# Reading the interface of a helical minibinder

The surface under the binder is a helical face of a bacteriophage protein from Yersiniaceae, where hydrophobic and aromatic side chains lie among charged ones. The binder, 80 residues long, covers it mainly with its first and third helices.

Target sequence: MRELKPNEQINRLSGAVKDMDCLSRQALSEIVAITDLLLHWMESPECYHHIDKVADALTLISYRAQETIDNVGREAESVGCEYVDHDRERRHAAAHQYKTGRGEHA

Starting binder: MRKETAIELAIEMLRELLEDYADDDDIAEMIEEAIEEIEEYYDSDDDSYVRGVISLIAMVLNIIRSGGSVEDFRRWLRRR

Predicted structure:
Amino acid sequence: MRELKPNEQINRLSGAVKDMDCLSRQALSEIVAITDLLLHWMESPECYHHIDKVADALTLISYRAQETIDNVGREAESVGCEYVDHDRERRHAAAHQYKTGRGEHA
Amino acid sequence: MRKETAIELAIEMLRELLEDYADDDDIAEMIEEAIEEIEEYYDSDDDSYVRGVISLIAMVLNIIRSGGSVEDFRRWLRRR
């Protein structure tokens, strides 16, 4: 891949920022709406006879949120700007090292 | 979550909402049209059915909040 000119790189970055803004606002607006509906439903005592349906609704919200996290991450990756939670990665590495050490003694 | 479970839940949420708006013919018609759109996912091979059902419910609610109408919903469907 040849190097991009500075204004071409700015255009790519601007496009990615716009796409991530759109993806995020759309998904968050949808989640707010569904959550408000679920809270309204829970104002009725009848909802509590169907608590498994509330759990299913929360699962649906979780799926939509995760889909958006993935889509936003792909946009950031497309321009070399993927967010990495370094503290989380350090915690994972430490936990893995502990488990590997325990496994060697078993 | 199975596709059928997500579809049934979405329809039930909209059916509960329909009871609240049964006296508003315009909003009730919009909710029934959204249910019909959701029901089409039963026979669809579309893997994005979660996004599909959530966006339909969310748009209904957003139109209600903004004082919109079933025509706003139909316009949105055509652009979808």
């Amino acid at each position: 891949m040849r190097e991009l000119k500075p204004n071409e790189q700015i255009n790519r970055l601007s496009g990615a920022v716009k796409d991530m803004d759109c993806l995020s606002r759309q998904a968050l607006s949808e989640i707010v709406a569904i959550t408000d509906l679920l809270l309204h439903w829970m104002e009725s005592p009848e909802c509590y006879h169907h608590i498994d349906k509330v759990a299913d609704a929360l699962t649906l919200i979780s799926y939509r949120a995760q889909e958006t996290i993935d889509n936003v991450g792909r946009e950031a990756e497309s321009v070399g700007c993927e967010y990495v939670d370094h503290d989380r990665e350090r915690r994972h590495a430490a936990a893995h090292q502990y488990k590997t050490g325990r496994g060697e003694h078993a | 979550m199975r596709k059928e479970t997500a579809i049934e839940l979405a329809i039930e949420m909209l059916r509960e909402l329909l009871e609240d708006y049964a006296d508003d013919d315009d909003i009730a018609e919009m909710i029934e049209e959204a249910i019909e759109e959701i029901e089409e996912y039963y026979d669809s091979d579309d893997d994005s059915y979660v996004r599909g059902v959530i966006s339909l419910i969310a748009m209904v609610l957003n139109i209600i909040r903004s004082g919109g109408s079933v025509e706003d919903f139909r316009r949105w469907l055509r652009r979808r």

All structures here are computed, and the effect of each change is inferred from those predictions rather than measured. Each mutant is built on the best design so far, the baseline. Changes always refer to binder residues.

## 1. Positions 5, 6 and 62

In the mutant with Thr5 to Asp, Ala6 to Pro and Asn62 to Met, predicted recognition of the target is poorer than the baseline's. The original residues only graze the target, and the mutant has no reliable pose. Proline may disturb helix 1, and Asp5 may repel target Asp56.

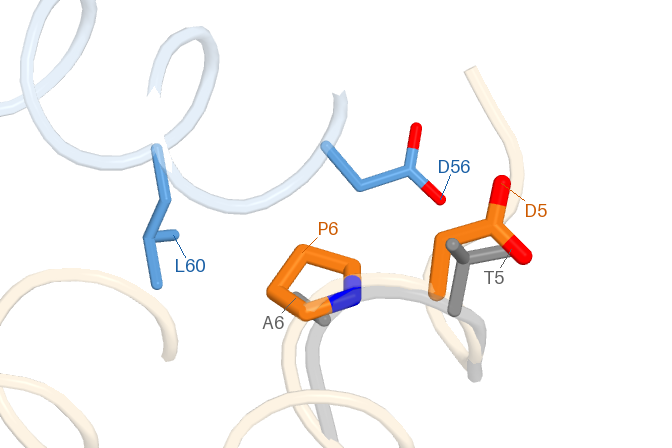
Ala6 to Pro and Thr5 to Asp, overlaid on the baseline pose near target Asp56 and Leu60, with old side chains gray, new ones orange and target residues blue. Each close-up shows one of several predicted models, with close polar atoms joined by dashes; the text counts only contacts that most of the models share.

## 2. Positions 26, 58 and 66

Predicted affinity after Asp26 to Tyr, Ala58 to Glu and Ser66 to Gly stands below the baseline's. Of these positions, only Ala58 in helix 3 has a steady contact, with target Glu30. The model cannot place the mutant confidently; facing glutamates are one possible cause.

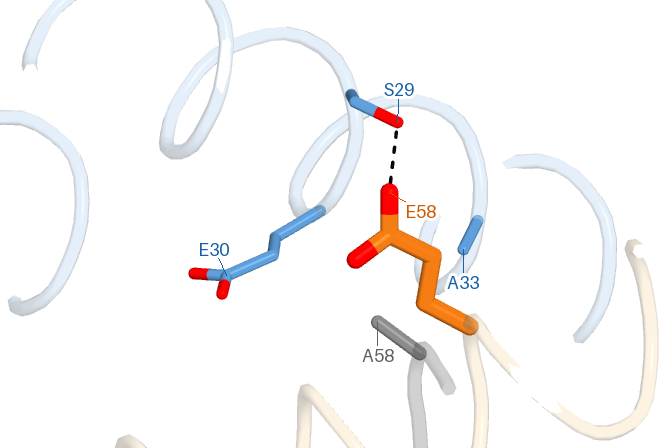
Ala58 to Glu near target Ser29, Glu30 and Ala33.

## 3. Position 61

With Leu61 to Met, predicted binding improves. This helix 3 residue keeps its contacts with target Ala33 and Leu37 and adds Asp36, probably because methionine is longer and more flexible. Although binder Met1 loses its hold on target Tyr63, the mutant becomes the baseline.

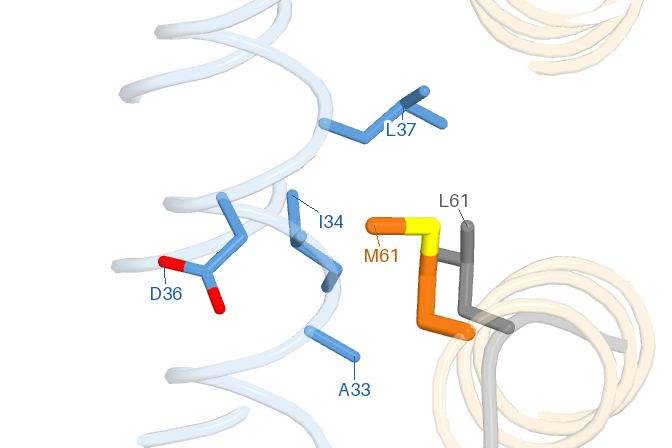
Leu61 to Met near target Ala33, Asp36 and Leu37.

## 4. Positions 20, 23 and 54

The computed affinity conferred by Asp20 to Ser, Asp23 to Gly and Ile54 to Ser exceeds the baseline's. Ser20 keeps the hydrogen bond to target His40, and loop position 23 still makes no steady contact. Ser54 gives up target Ile34 and Leu60 but stays against Glu30 and Arg64, charged neighbours that may suit a small polar residue. Binder Met1 regains target Tyr63. All three changes carry forward, with the credit unassigned.

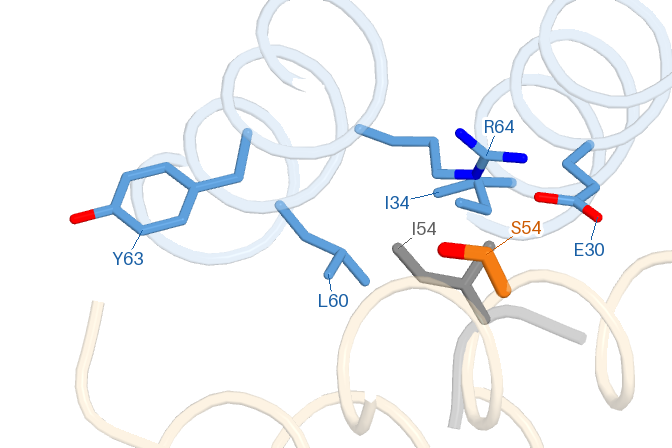
Ile54 to Ser near target Glu30, Ile34, Leu60 and Arg64.

## 5. Positions 20, 54, 55 and 58

With Ser20 to Tyr, Ser54 to His, Ser55 to Asn and Ala58 to Lys included, the binder is expected to underperform the baseline badly. No dependable pose emerges. Four small residues grow at once, three of them beside target Glu30, so crowding is plausible.

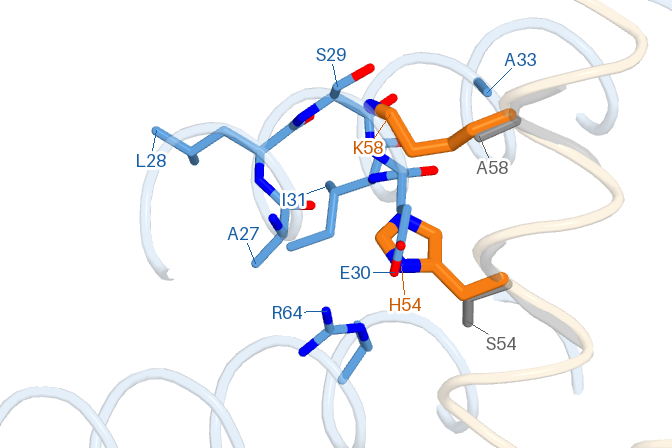
Ser54 to His and Ala58 to Lys, overlaid on the baseline pose near target Glu30, Ala33 and Arg64.

## 6. Position 5

In the Thr5 to Gln mutant, modelled recognition is poorer than the baseline's. Threonine rests against target Asp56, whereas glutamine only brushes it here. That looser contact may explain the loss.

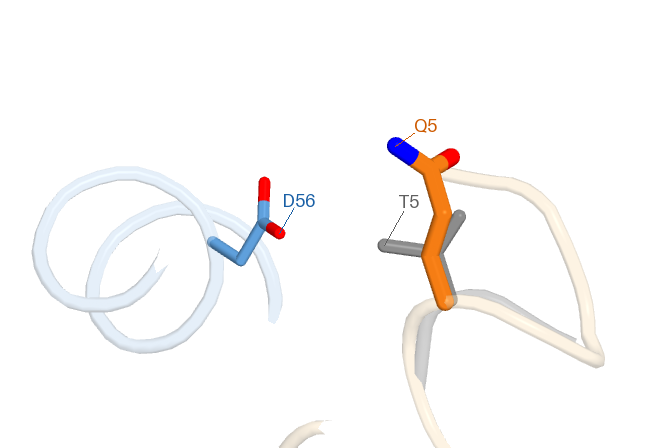
Thr5 to Gln beside target Asp56.

## 7. Position 61

Predicted affinity after Met61 to Ile stands far below the baseline's. Isoleucine keeps target Ala33 but loses Asp36 and Leu37, and binder Leu14, Leu17 and Ile57 also shed contacts. A side chain branched next to the backbone seems to fit here less well than leucine or methionine.

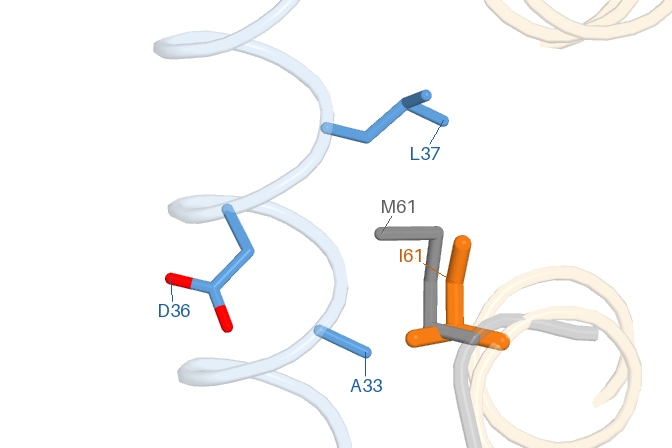
Met61 to Ile near target Ala33, Asp36 and Leu37.

## 8. Positions 9, 12, 16 and 51

With Leu9 to Gln, Glu12 to Gln, Glu16 to Asp and Arg51 to Ile, computed binding deteriorates sharply, and the pose is uncertain. In the baseline, Leu9 lies against target Lys53, Asp56, Ala57 and Leu60, Glu16 against Trp41, and Arg51 against Arg64. Gln12 cannot keep Glu12's salt bridge to target Lys53, but any of the four could be responsible.

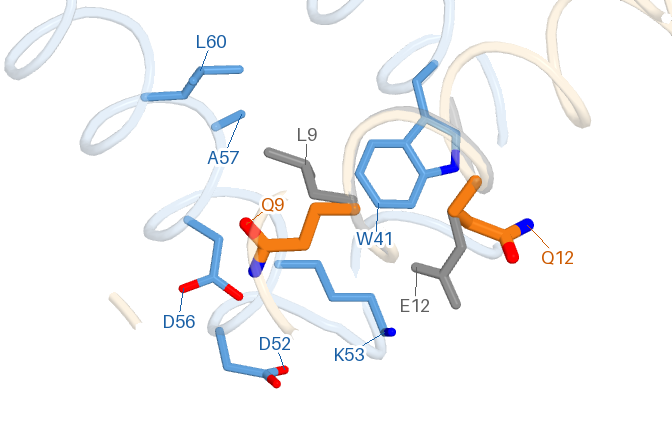
Leu9 to Gln and Glu12 to Gln, overlaid on the baseline pose near target Lys53, Asp56 and Leu60.

## 9. Positions 1, 12, 50 and 51

The predicted affinity conferred by Met1 to Val, Glu12 to Tyr, Val50 to Tyr and Arg51 to Trp trails the baseline's by a wide margin. No convincing complex is found. Valine is short for Met1's span across target Asp56, Thr59, Leu60 and Tyr63, and new aromatic rings may crowd target Tyr63 and Arg64.

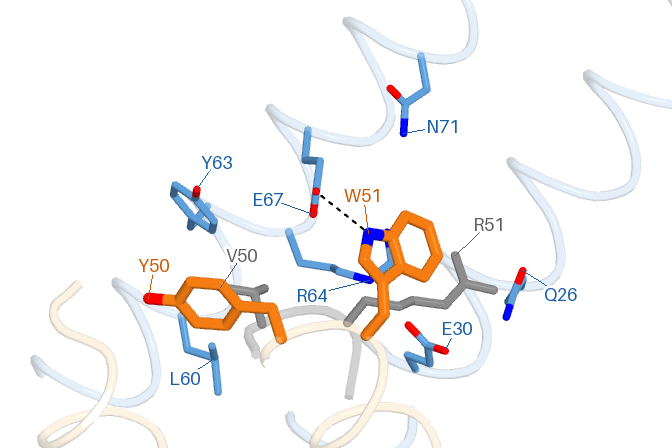
Arg51 to Trp and Val50 to Tyr near target Tyr63, Arg64 and Glu67.

## 10. Positions 51, 54 and 61

With Arg51 to Lys, Ser54 to Ile and Met61 to Ile included, the binder is expected to fall far short of the baseline. Lys51 still touches target Arg64, and Ile54 recovers Ile34 and Leu60, but Ile61 loses Asp36. Since Ile61 is costly alone, it is the likeliest contributor.

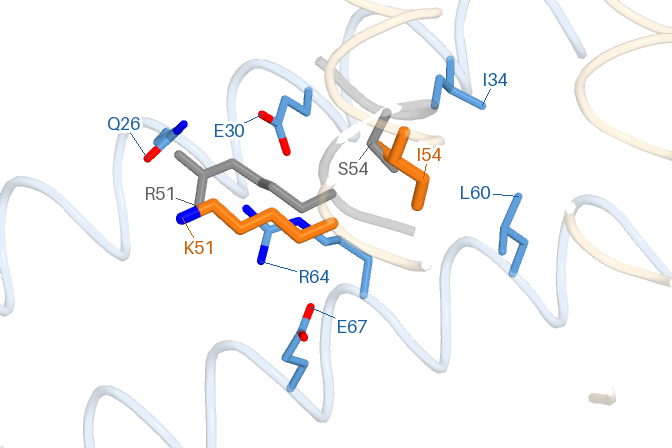
Ser54 to Ile and Arg51 to Lys near target Ile34, Leu60 and Arg64.

## 11. Positions 20, 50 and 51

In the mutant with Ser20 to Lys, Val50 to Arg and Arg51 to Gly, predicted recognition is much poorer than the baseline's, with no trustworthy pose. Val50 sits against target Tyr63 and Arg64, where an arginine could be repelled. Gly51 may also loosen helix 3.

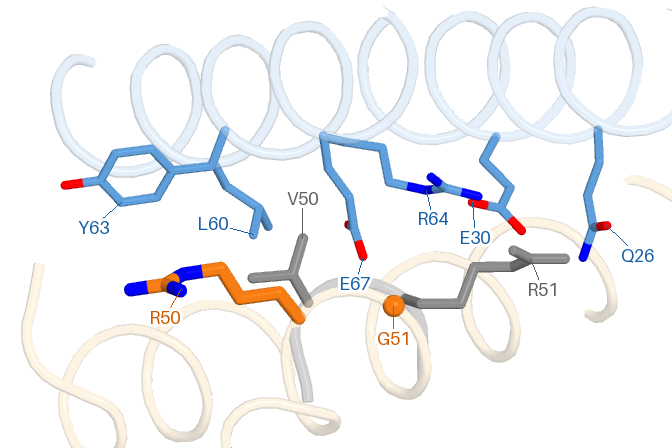
Val50 to Arg and Arg51 to Gly near target Tyr63, Arg64 and Glu67.

## 12. Position 58

Computed affinity after Ala58 to Ile stands far below the baseline's. Alanine fits against target Glu30, whereas the mutant cannot be placed reliably. Mutants carrying glutamate or lysine here also lose ground, which suggests too little room whatever the charge.

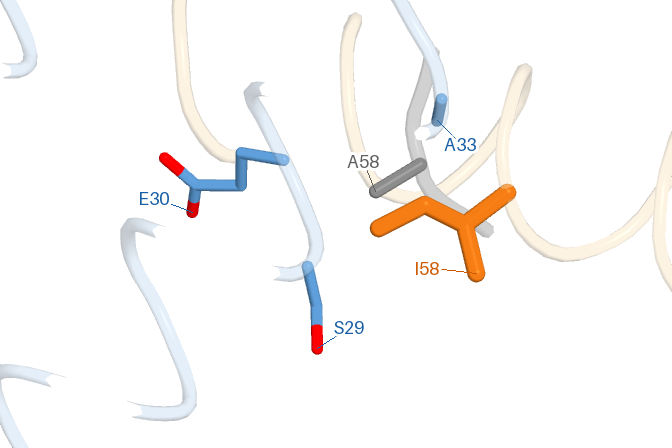
Ala58 to Ile near target Ser29, Glu30 and Ala33.

## 13. Position 13

With Met13 to Trp, predicted binding deteriorates steeply. Methionine reaches from helix 1 to target Leu37, Leu38 and Trp41. Tryptophan keeps only Leu38 of these, adding Ile34 and Ala57, while binder Leu9, Leu14 and Glu16 lose contacts. The rigid ring appears to unsettle the packing, and new hydrogen bonds from binder Ser54 to target Glu30 and Arg64 do not compensate.

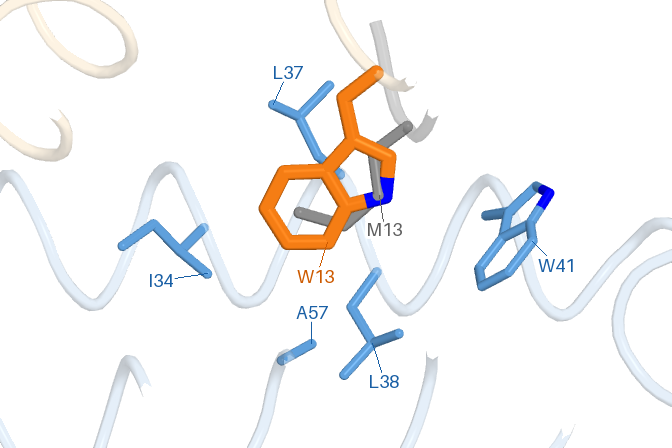
Met13 to Trp near target Ile34, Leu37, Leu38 and Trp41.

## 14. Positions 12, 14, 17 and 20

The modelled affinity conferred by Glu12 to Gln, Leu14 to Arg, Leu17 to Gly and Ser20 to Gln trails far behind the baseline's. The pose is unresolved. Both leucines cover target Leu37, with Leu17 also touching His40, so replacing them probably removes useful hydrophobic packing.

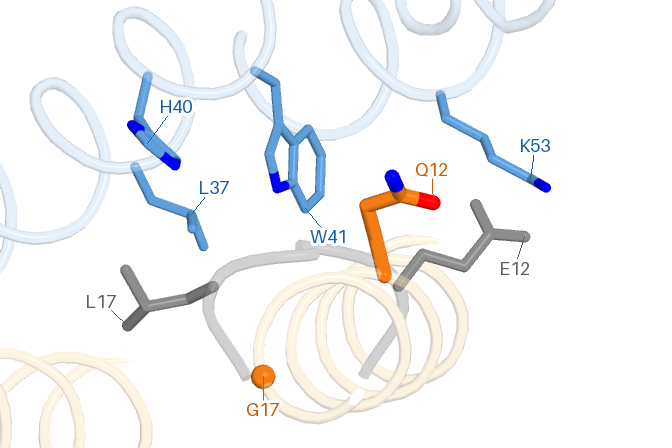
Glu12 to Gln and Leu17 to Gly near target Leu37, His40 and Lys53.

## 15. Positions 5, 9, 16 and 59

With Thr5 to Gln, Leu9 to Ala, Glu16 to Gly and Met59 to Ser included, the binder is expected to outbind the baseline by a wide margin. Gln5 rests on target Asp56, and Ala9 keeps Lys53 and Asp56 while releasing Ala57 and Leu60. Gly16 only skims target His40 and Trp41, and position 59 still has no steady contact.

Smaller side chains may let helix 1 settle better, as binder Met13 now reaches target Ala57. Gln5 is unfavorable alone in mutant 6, so either its context matters or the other changes outweigh it. All four enter the baseline.

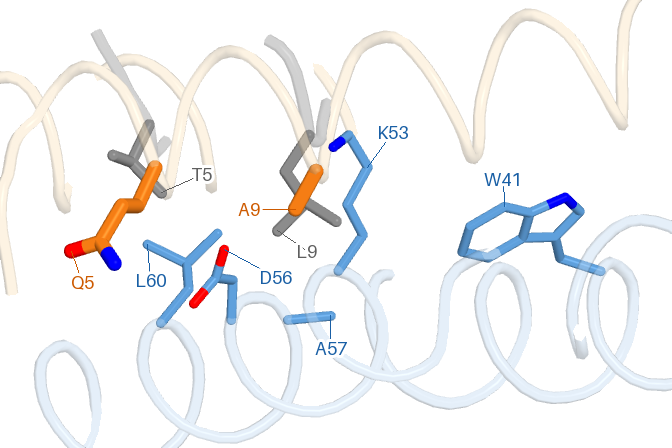
Leu9 to Ala and Thr5 to Gln near target Lys53, Asp56, Ala57 and Leu60.

## 16. Position 54

In the Ser54 to Lys mutant, predicted recognition is far poorer than the baseline's, and no credible pose remains. Serine lies against target Glu30 and Arg64. A long, positive lysine may crowd that site or repel the arginine.

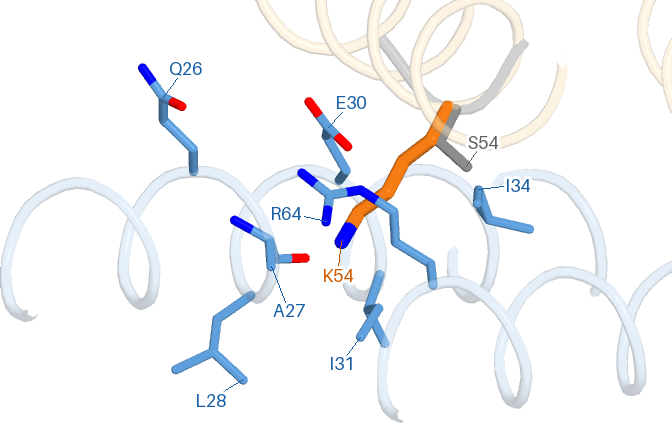
Ser54 to Lys, overlaid on the baseline pose near target Glu30, Ile34 and Arg64.

## 17. Positions 5, 20, 51 and 54

Computed affinity after Gln5 to Asp, Ser20 to Asp, Arg51 to Lys and Ser54 to Ile stands far below the baseline's. Asp5 puts a like charge beside target Asp56, and Lys51 does so beside Arg64 while losing Arg51's salt bridge to Glu67. Asp20 keeps the hydrogen bond to target His40, and Ile54 adds Ile34 and Leu60. The charge effects offer a plausible explanation, though none is isolated.

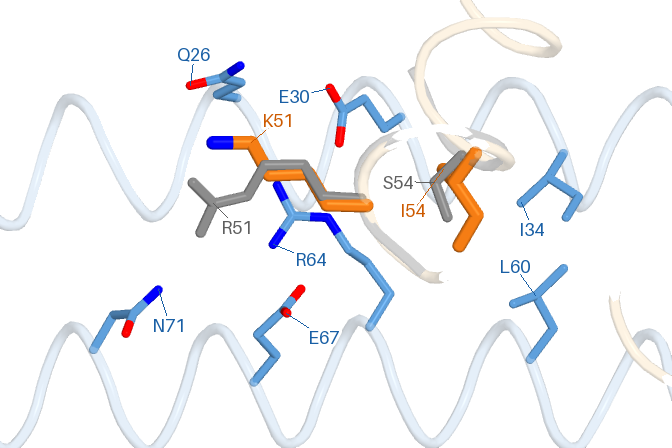
Ser54 to Ile and Arg51 to Lys near target Glu30, Arg64 and Glu67.

## What the predictions favor

The best design is mutant 15, which accumulates the changes of mutants 3, 4 and 15. It has a confidently modelled interface and is predicted to bind far better than the start.

Final binder: MRKEQAIEAAIEMLRGLLESYAGDDDIAEMIEEAIEEIEEYYDSDDDSYVRGVSSLIASVMNIIRSGGSVEDFRRWLRRR

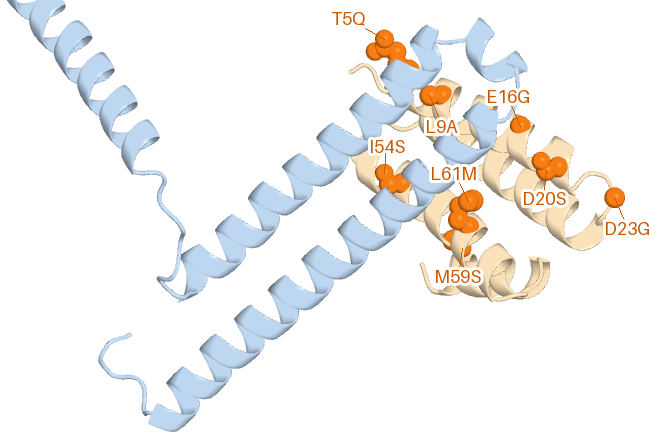
The final complex, with the target pale blue, the binder pale orange and side chains that differ from the start as orange spheres.

The predictions favor a hydrophobic centre around target Leu37, supplied by binder Met13, Leu14, Leu17, Ile57 and Met61. Flexible methionine is preferred to tryptophan at position 13, and to leucine or isoleucine at 61.

Around that centre they favor small binder residues: Ala58 and Ser54 by target Glu30, and Ala9 and Gly16 along helix 1, although the gains with these last three come only from combined changes. At the edges, the best design keeps Met1 and Val50 on target Tyr63, Glu12 against Trp41 and Lys53, Ser20 hydrogen-bonded to His40, and Arg51 paired with Glu67.

The modelled results argue against bulk at binder positions 13 and 58, isoleucine at 61 and lysine at 54. More tentatively, they discourage an acidic residue at position 5, facing target Asp56.